# Covering a Greasy Helical Patch: A Binder Workshop on a Universal Stress Protein

The surface to be covered is built mainly from two target helices, rich in leucine, isoleucine, valine, proline and alanine. Strand edges and loops flank them, and charged residues sit among the greasy ones. A binder here must bury oily side chains while also satisfying charges and exposed backbone.

The target is a universal stress protein family protein from Modestobacter roseus. The binder is an 87-residue miniprotein with strands and two long helices.

Every structure here is computed, and so is every change in binding, which reflects how a structure prediction model judges each candidate's interface; nothing was measured.

Target sequence: MPAPSLLRVRRSSPVQPPEAAGPPPPGARRRLLAVVLDETDLDTLLPPAIAAAVLDDRPLTVAVLRPSPGWTIDAALVAALAVESERVTGQLTARAGARVRAAGLEPHVVVHHVRGLRGRRRATALTRALREVARRYDAEPIVRPLP

Starting binder sequence: GEVLVLKFEGFPLPVIIKKDGDYLKVNINGRPYIADKSKKTLIRRVKKFLKRQKERAKKTKDPDDREFLEILIEFLEEMLEVLRKLD

Predicted complex (target, then binder):
């Protein structure tokens, strides 16, 4: 069984938190946001996200980020890709919800379509999408895929 | 303050633990931080949640759900081990 690796690291610069949409209701804490892109993320990002939500007594939102269809003049290709994309989206959403529920939390899973996830500006697209989803659901981002 | 960076096998993102007086700040997946809690409080909460997940894993019939609970249990056990080593 491999042992955890312990390293000392210099304090990194803080990343600016996403801007919240108005104040939360009285007595409620902001929800936490986990962002997932694929099935690998369901196994690797949900455990720490669920742990954070429970340990800090906060509700959890899982945002499934899906690429928006690209621009193409081939309508038949676009339609075929859209059907497959919706199948994958449904599967990811259902599995994310099932995993959160299996751990004893109330699932809250949302889908957000993002332009640029497949391009050279993927990191920028992820950052923009994270900010937009966090604002929309008044949520604090805690887990996201690496760019 | 002292900063520890933990990398768990099977989890792609580090857990960062910073000591701030009598409290530990825990960051999972870089940012943002989990709210400040004492080491004692974090250990107690992790133990409680871990026990509950072990009970769920025994009762869960769906093999996909059980597999996920085992991953979560492993994460919580490693987190608990690290928290204990800080003092």
């Amino acid at each position: 069984m491999p042992a955890p690796s312990l390293l000392r690291v210099r304090r990194s610069s803080p990343v600016q938190p996403p801007e919240a949409a108005g104040p939360p209701p009285p007595g409620a804490r902001r929800r936490l946001l986990a962002v997932v892109l694929d099935e690998t993320d369901l196994d690797t990002l949900l455990p720490p996200a669920i742990a954070a939500a429970v340990l800090d007594d906060r509700p959890l939102t899982v945002a499934v980020l899906r690429p928006s269809p690209g621009w193409t003049i081939d309508a038949a290709l676009v339609a075929a890709l859209a059907v497959e994309s919706e199948r994958v989206t449904g599967q990811l959403t259902a599995r994310a919800g099932a995993r959160v529920r299996a751990a004893g939390l109330e699932p809250h899973v949302v889908v957000h379509h993002v332009r640029g996830l497949r391009g050279r500006r993927r990191a920028t697209a992820l950052t923009r999408a994270l900010r937009e989803v966090a604002r929309r659901y008044d949520a604090e981002p805690i887990v996201r895929p690496l760019p | 303050g002292e900063v520890l960076v933990l990398k768990f096998e099977g989890f792609p993102l580090p857990v960062i633990i910073k000591k701030d007086g009598d409290y530990l700040k825990v960051n999972i997946n870089g940012r943002p931080y989990i709210a400040d809690k004492s080491k004692k409080t974090l250990i107690r909460r992790v133990k409680k949640f871990l026990k509950r997940q072990k009970e769920r894993a025994k009762k869960t019939k769906d093999p996909d759900d059980r597999e996920f609970l085992e991953i979560l249990i492993e994460f919580l056990e490693e987190m608990l081990e690290v928290l204990r080593k800080l003092d």

In the starting model, binder Phe49, Phe68, Leu72 and Phe75 lie over the target helix that runs through Leu46, Pro47, Ile50 and Val54. Binder Gln53, Arg56 and Leu69 meet the second target helix around Ala103. Each candidate below is compared with the incumbent, the best design so far, and replaces it only if predicted affinity rises.

## P32M/R45K

What happens when strand residue Pro32 becomes methionine and helix 1 residue Arg45 becomes lysine? Pro32 only grazes target Glu140. Arg45 lies along target Leu55 and its side chain hydrogen-bonds to that residue's backbone.

Result: predicted affinity holds level, and the incumbent stays. Met32 still only grazes Glu140. Lys45 keeps the Leu55 packing but loses the hydrogen bond, and binder Lys37 loses its salt bridge with target Asp56. Lysine is also long and positive, which may be why the swap is tolerated.

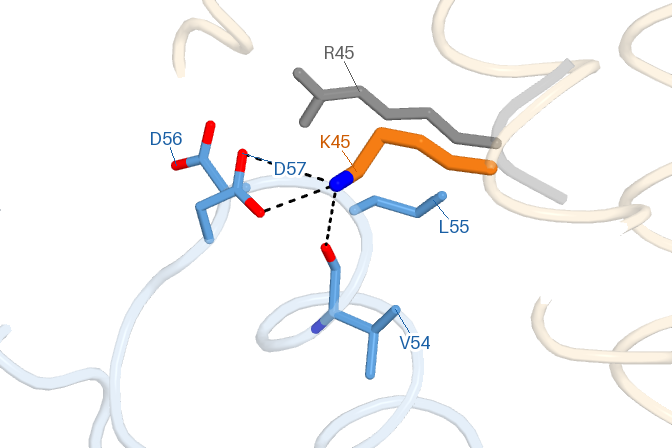
R45K beside target Val54, Leu55, Asp56 and Asp57, with the old side chain gray, the new one orange and the target's residues blue. Each close-up shows one of several predicted models, with close polar atoms joined by dashes; the discussion ignores those that don't recur across predictions.

## G1H/F11G

Can the binder manage without an aromatic ring in its first loop? This candidate turns Phe11, which rests against target Thr44, Pro47 and Pro48, into glycine. It also turns Gly1, which has no steady target contact, into histidine.

Result: predicted affinity falls sharply. The model no longer settles on one way of docking, so there are no new contacts to read. Glycine has no side chain to cover the prolines, a likely cause, though G1H is not ruled out.

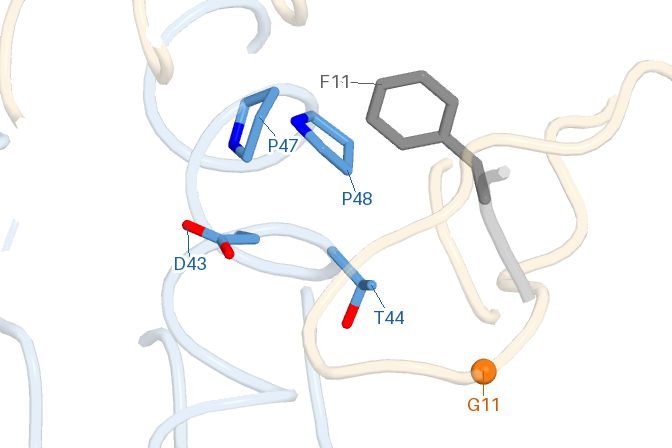
F11G laid onto the earlier design's pose, near target Asp43, Thr44, Pro47 and Pro48.

## F49Y/L69F

Is there room for slightly more bulk on the helices? Helix 1 residue Phe49, packed on target Ile50 and Val54, becomes tyrosine. Helix 2 residue Leu69, packed on target Ala103, becomes phenylalanine.

Result: a large drop in predicted affinity, with no dependable docked arrangement. Tyrosine brings a polar group to a greasy contact and phenylalanine brings extra size. Either could be at fault, and the pair cannot say which.

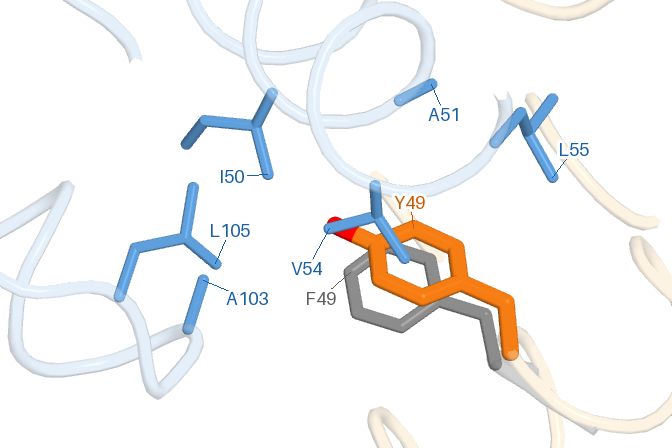
F49Y laid onto the earlier design's pose, near target Ile50, Ala51, Val54, Leu55, Ala103 and Leu105.

## Y33V/D65L

What if a large side chain shrinks and a charged one turns greasy? Strand residue Tyr33, which just brushes target Glu140, becomes valine. Helix 2 residue Asp65, lying against target Ala102, becomes leucine.

Result: predicted affinity rises, and both mutations carry forward. The binder shifts. Val33 now packs on target Leu32, Ala52 and Ile142, and its backbone hydrogen-bonds to Arg58. Leu65 covers Ala98, Arg99 and Ala102. Binder Asn29 gains a side-chain hydrogen bond to the backbone of Val143. More greasy contact at both sites probably helps, in shares that remain unknown.

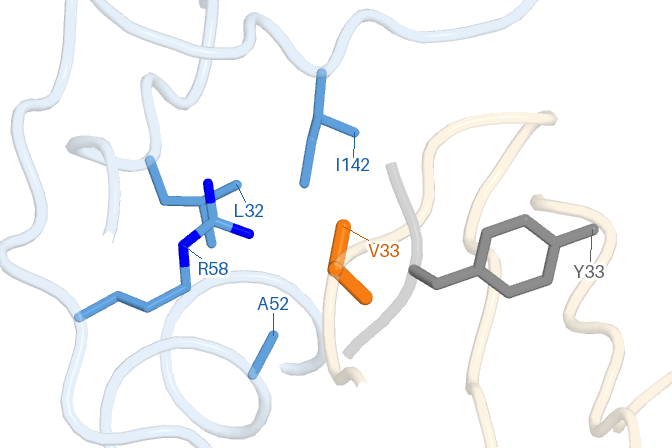
Y33V beside target Leu32, Ala52, Arg58 and Ile142.

## D36L/Q53L

Do two more leucines extend the greasy surface? Loop residue Asp36 has no steady target contact in the incumbent. Helix 1 residue Gln53 packs on target Ala103 and hydrogen-bonds to its backbone through the side chain.

Result: predicted affinity falls, and the incumbent stays. Leu53 still packs on Ala103 but, being nonpolar, cannot replace the hydrogen bond, a plausible part of the loss. Leu36 only skims target Asp56. The binder also shifts, and Pro32 loses a backbone hydrogen bond to target Arg58.

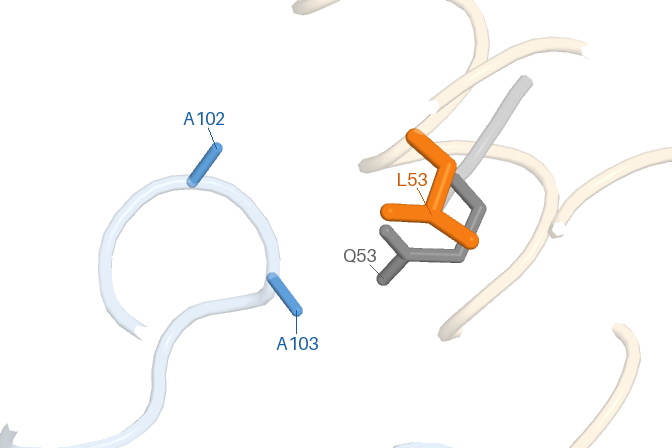
Q53L beside target Ala102 and Ala103.

## L42A/F68I

How much do two greasy side chains matter if both are trimmed? Helix 1 residue Leu42 packs on target Leu55 and becomes alanine. Helix 2 residue Phe68 spans target Leu46, Pro47, Ile50 and Arg99 and becomes isoleucine.

Result: predicted affinity drops steeply, and the docked position becomes uncertain. Both replacements are smaller, so lost coverage is the likely reason, but the two losses cannot be separated.

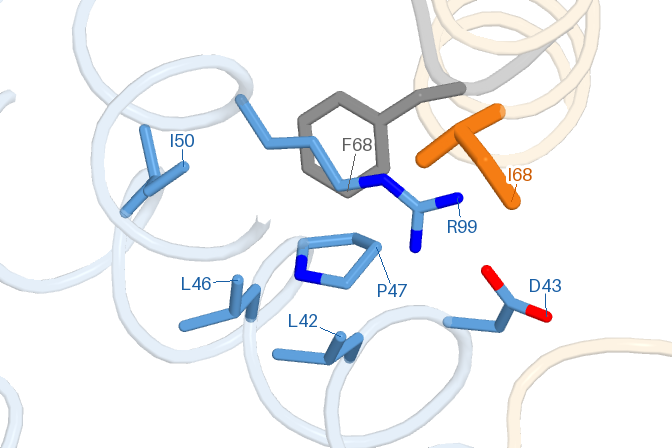
F68I laid onto the earlier design's pose, near target Leu42, Asp43, Leu46, Pro47, Ile50 and Arg99.

## F68Y/M79F

Would a different ring serve at position 68? Phe68, with the same four target neighbors, becomes tyrosine, while Met79, further along helix 2 and packed on target Leu55, becomes phenylalanine.

Result: predicted affinity falls, though the binder still docks. Tyr68 keeps Leu46, Pro47 and Arg99 but loses Ile50; its added polarity may suit that greasy neighbor poorly. Phe79 still meets Leu55. Elsewhere, binder Gln53 loses its packing and hydrogen bond at Ala103, so the damage is not confined to one site.

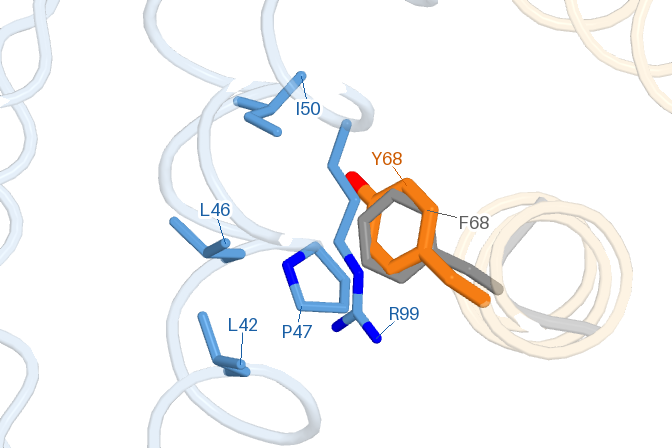
F68Y beside target Leu42, Leu46, Pro47, Ile50 and Arg99.

## R31Q/L65D

What does losing a positive charge on the strand do, together with restoring aspartate at position 65? Arg31 skirts target Glu140 and Pro141. Leu65 packs on target Ala98, Arg99 and Ala102.

Result: a steep fall in predicted affinity, without a trustworthy pose. Returning a charged side chain to a site lined by alanines probably costs greasy contact. R31Q may contribute too, since glutamine is uncharged.

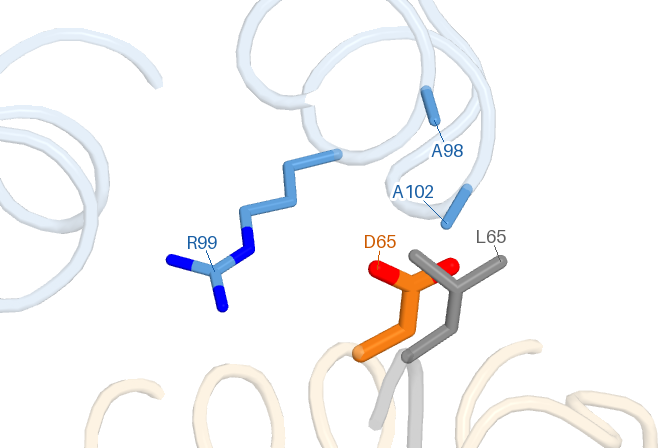
L65D laid onto the earlier design's pose, near target Ala98, Arg99 and Ala102.

## V33W/R56T

If valine packs at position 33, might tryptophan pack more? Val33 touches target Leu32, Ala52 and Ile142 and hydrogen-bonds to Arg58 through its backbone. In the same candidate, helix 1 residue Arg56, whose side chain packs on Ala103 and hydrogen-bonds to its backbone, becomes threonine.

Result: predicted affinity falls sharply, and the model finds no convincing placement. Tryptophan may simply be too large for this site. Threonine is much shorter than arginine, so its share of the loss stays open.

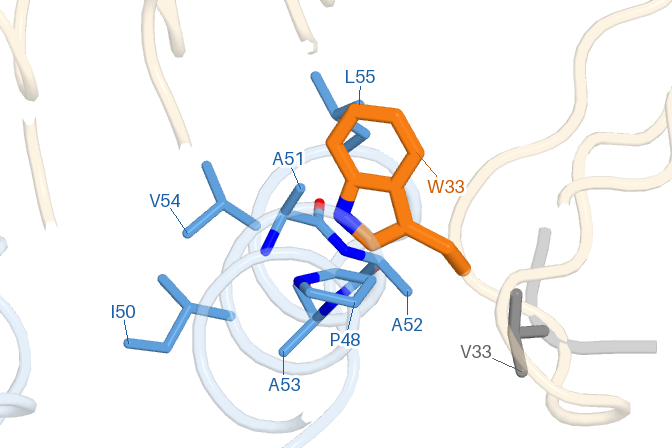
V33W laid onto the earlier design's pose, near target Pro48, Ile50, Ala51, Ala52, Ala53, Val54 and Leu55.

## F49N/L72A

Can the helices give up greasy bulk at two other points? Phe49, against target Ile50 and Val54, becomes asparagine. Leu72 on helix 2, against target Pro47, becomes alanine.

Result: predicted affinity drops heavily, and the docking is no longer well defined. Asparagine is polar and smaller than phenylalanine, a poor match for isoleucine and valine, while alanine offers little cover for the proline. Both changes point the same way, so neither can be singled out.

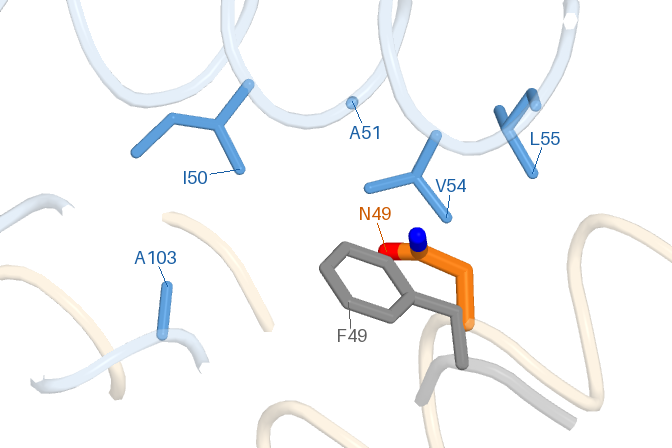
F49N laid onto the earlier design's pose, near target Ile50, Ala51, Val54, Leu55 and Ala103.

## A35E/V46I

What do a new negative charge in a loop and a slightly larger greasy residue on helix 1 do? Ala35 just touches target Arg29 and Asp56. Val46 packs on target Leu55.

Result: predicted affinity rises, and both mutations join the incumbent. Glu35 has no steady target contact, and Ile46 packs on Leu55 as valine did. The binder shifts, and Arg31 now packs on target Glu140 and forms a salt bridge with it. That pairing of opposite charges may help, but some contacts are lost, and the mutated residues' own contacts do not explain the gain.

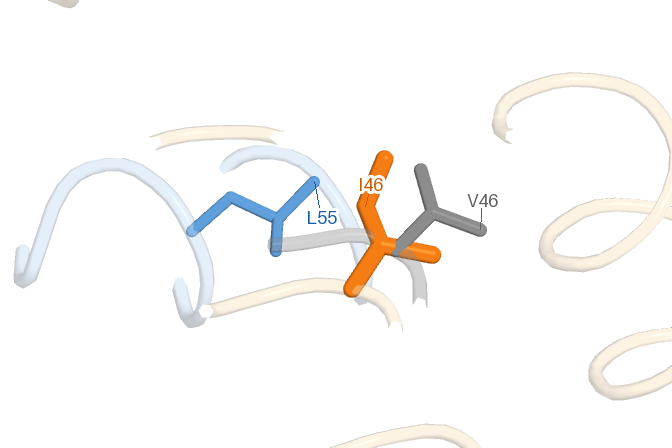
V46I beside target Leu55.

## V3I/P12G

Do residues at the margin matter? Strand residue Val3 grazes target Arg11 and Ser12, and loop residue Pro12 grazes target Pro145.

Result: predicted affinity falls sharply. Neither new residue holds a steady contact, and the binder moves: Phe11 loses target Thr44, Asn29 loses Pro145 and Val33 loses Leu32. These losses fit the outcome, but the contacts do not show which mutation sets them off.

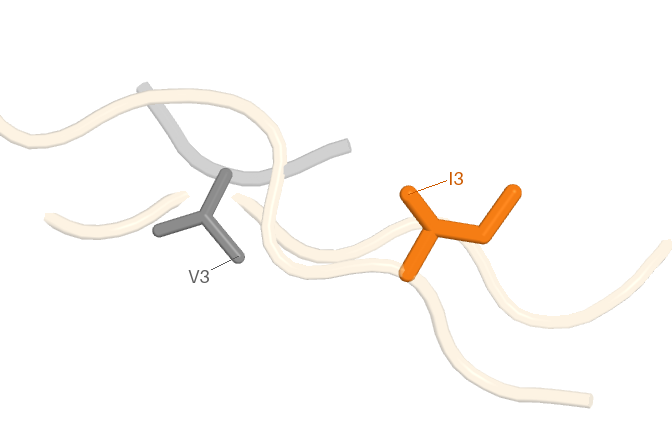
V3I with the old binder laid onto the new pose; no target residue is close enough to be drawn.

## R31K/L50I

Is any positive side chain enough at position 31? Arg31 packs on target Glu140 and forms a salt bridge with it. Leu50 on helix 1, which has no steady target contact, becomes isoleucine.

Result: a large fall in predicted affinity. Lys31 only skims Glu140 and Pro141, and the salt bridge is gone. Because lysine keeps the positive charge, charge alone seems insufficient here. Asn29 also loses its contacts with Val143 and Pro145, and L50I remains a possible contributor.

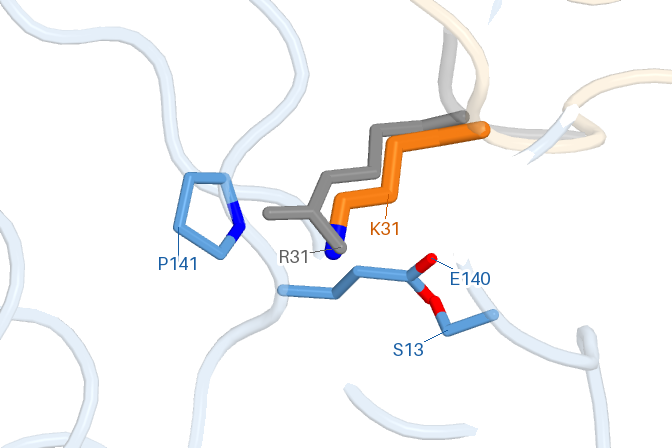
R31K with the old binder laid onto the new pose, near target Ser13, Glu140 and Pro141.

## E9R/I28K

Can the binder's edge carry more positive charge? Loop residue Glu9 brushes target Ser5. Strand residue Ile28 packs on target Pro48 and Ile142.

Result: predicted affinity falls. Neither Arg9 nor Lys28 keeps a steady target contact. A charged lysine is a poor replacement for isoleucine beside greasy neighbors, which probably contributes. The Arg31 salt bridge with Glu140 and Asn29's hydrogen bond to Val143 also disappear.

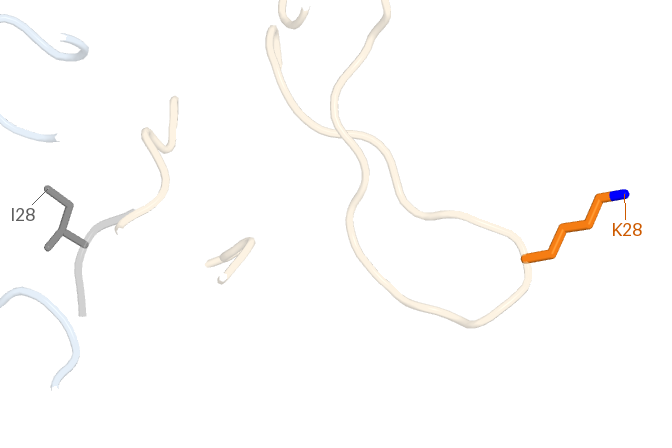
I28K with the old binder laid onto the new pose; no target residue is close enough to be drawn.

## R45Y/E78I

Could a ring replace the long side chain at position 45? Arg45 packs on target Leu55 and hydrogen-bonds to its backbone. Glu78 on helix 2, without a steady target contact, becomes isoleucine.

Result: predicted affinity falls sharply. Tyr45 hardly reaches Leu55, whereas lysine kept that packing. Ile78 gains target Pro4 and Leu6, yet the candidate still ranks far below the incumbent. The lost Leu55 contact is a reasonable suspect, alongside the binder's overall shift.

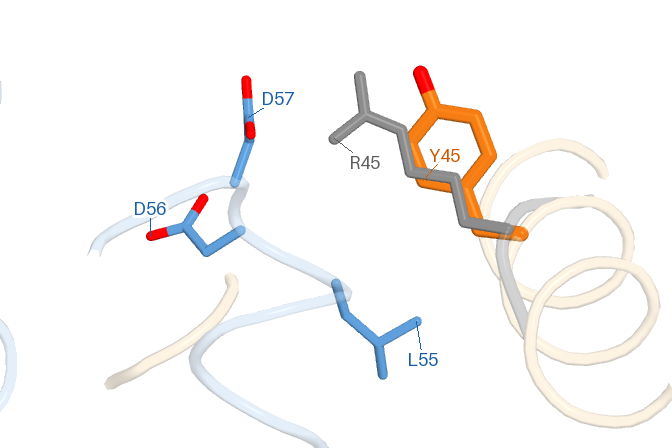
R45Y beside target Leu55, Asp56 and Asp57.

## L6M/D36G

What if the loop loses its negative charge? Asp36 now forms a salt bridge with target Arg29, though it also sits near the like-charged Asp56. Strand residue Leu6, with no steady target contact, becomes methionine.

Result: predicted affinity falls steeply, and no reliable pose emerges. Glycine cannot pair with Arg29, a likely cost, but L6M may matter as well.

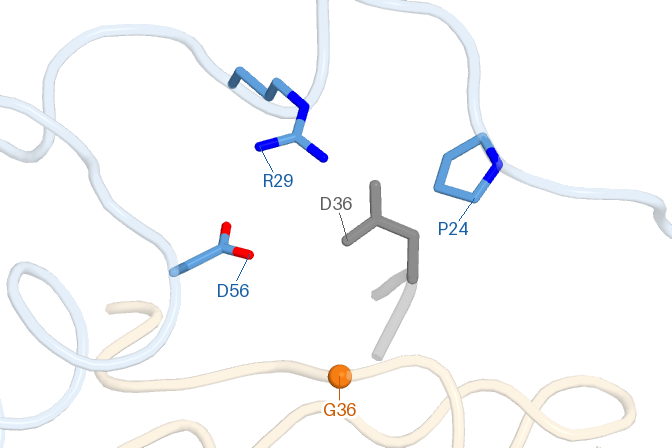
D36G laid onto the earlier design's pose, near target Pro24, Arg29 and Asp56.

## The design that comes out on top

The best design is the starting binder plus Y33V/D65L and A35E/V46I, with predicted affinity above the start.

Final binder sequence: GEVLVLKFEGFPLPVIIKKDGDYLKVNINGRPVIEDKSKKTLIRRIKKFLKRQKERAKKTKDPDLREFLEILIEFLEEMLEVLRKLD

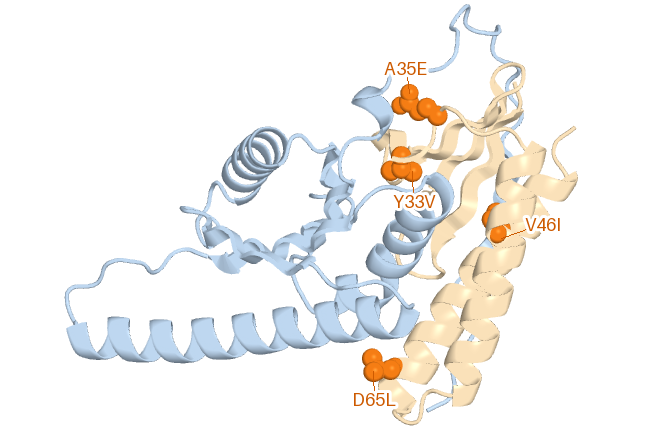
The whole final complex, with the target pale blue, the binder pale orange and the side chains that differ from the start as orange spheres.

## What this target wants from a binder

Each candidate pairs two mutations, so these lessons are leanings, not proofs.

Over the target's Pro47, Ile50 and Val54, the predictions favor large greasy side chains: Phe11, Phe49, Phe68 and Leu72 on the binder. At 49, both tyrosine and asparagine accompany large falls. At 68, tyrosine accompanies a smaller fall than isoleucine, which hints that a ring is useful there.

Near target Ala98 and Ala102, leucine at binder position 65 looks better than aspartate in both directions tested. At 33, beside Leu32, Ala52 and Ile142, valine is favored over tyrosine or tryptophan. Ile28 also belongs on this greasy side, where lysine fares worse.

Polar partners need more exact matching. The predictions favor Arg31 facing Glu140, Asp36 near Arg29, and Gln53 and Arg56 reaching the backbone of Ala103. Position 45 appears to accept arginine or lysine along Leu55, but not tyrosine.

Avoid trimming the greasy core, placing charge against it, or assuming that a residue with few contacts is free to change: V3I/P12G argues otherwise.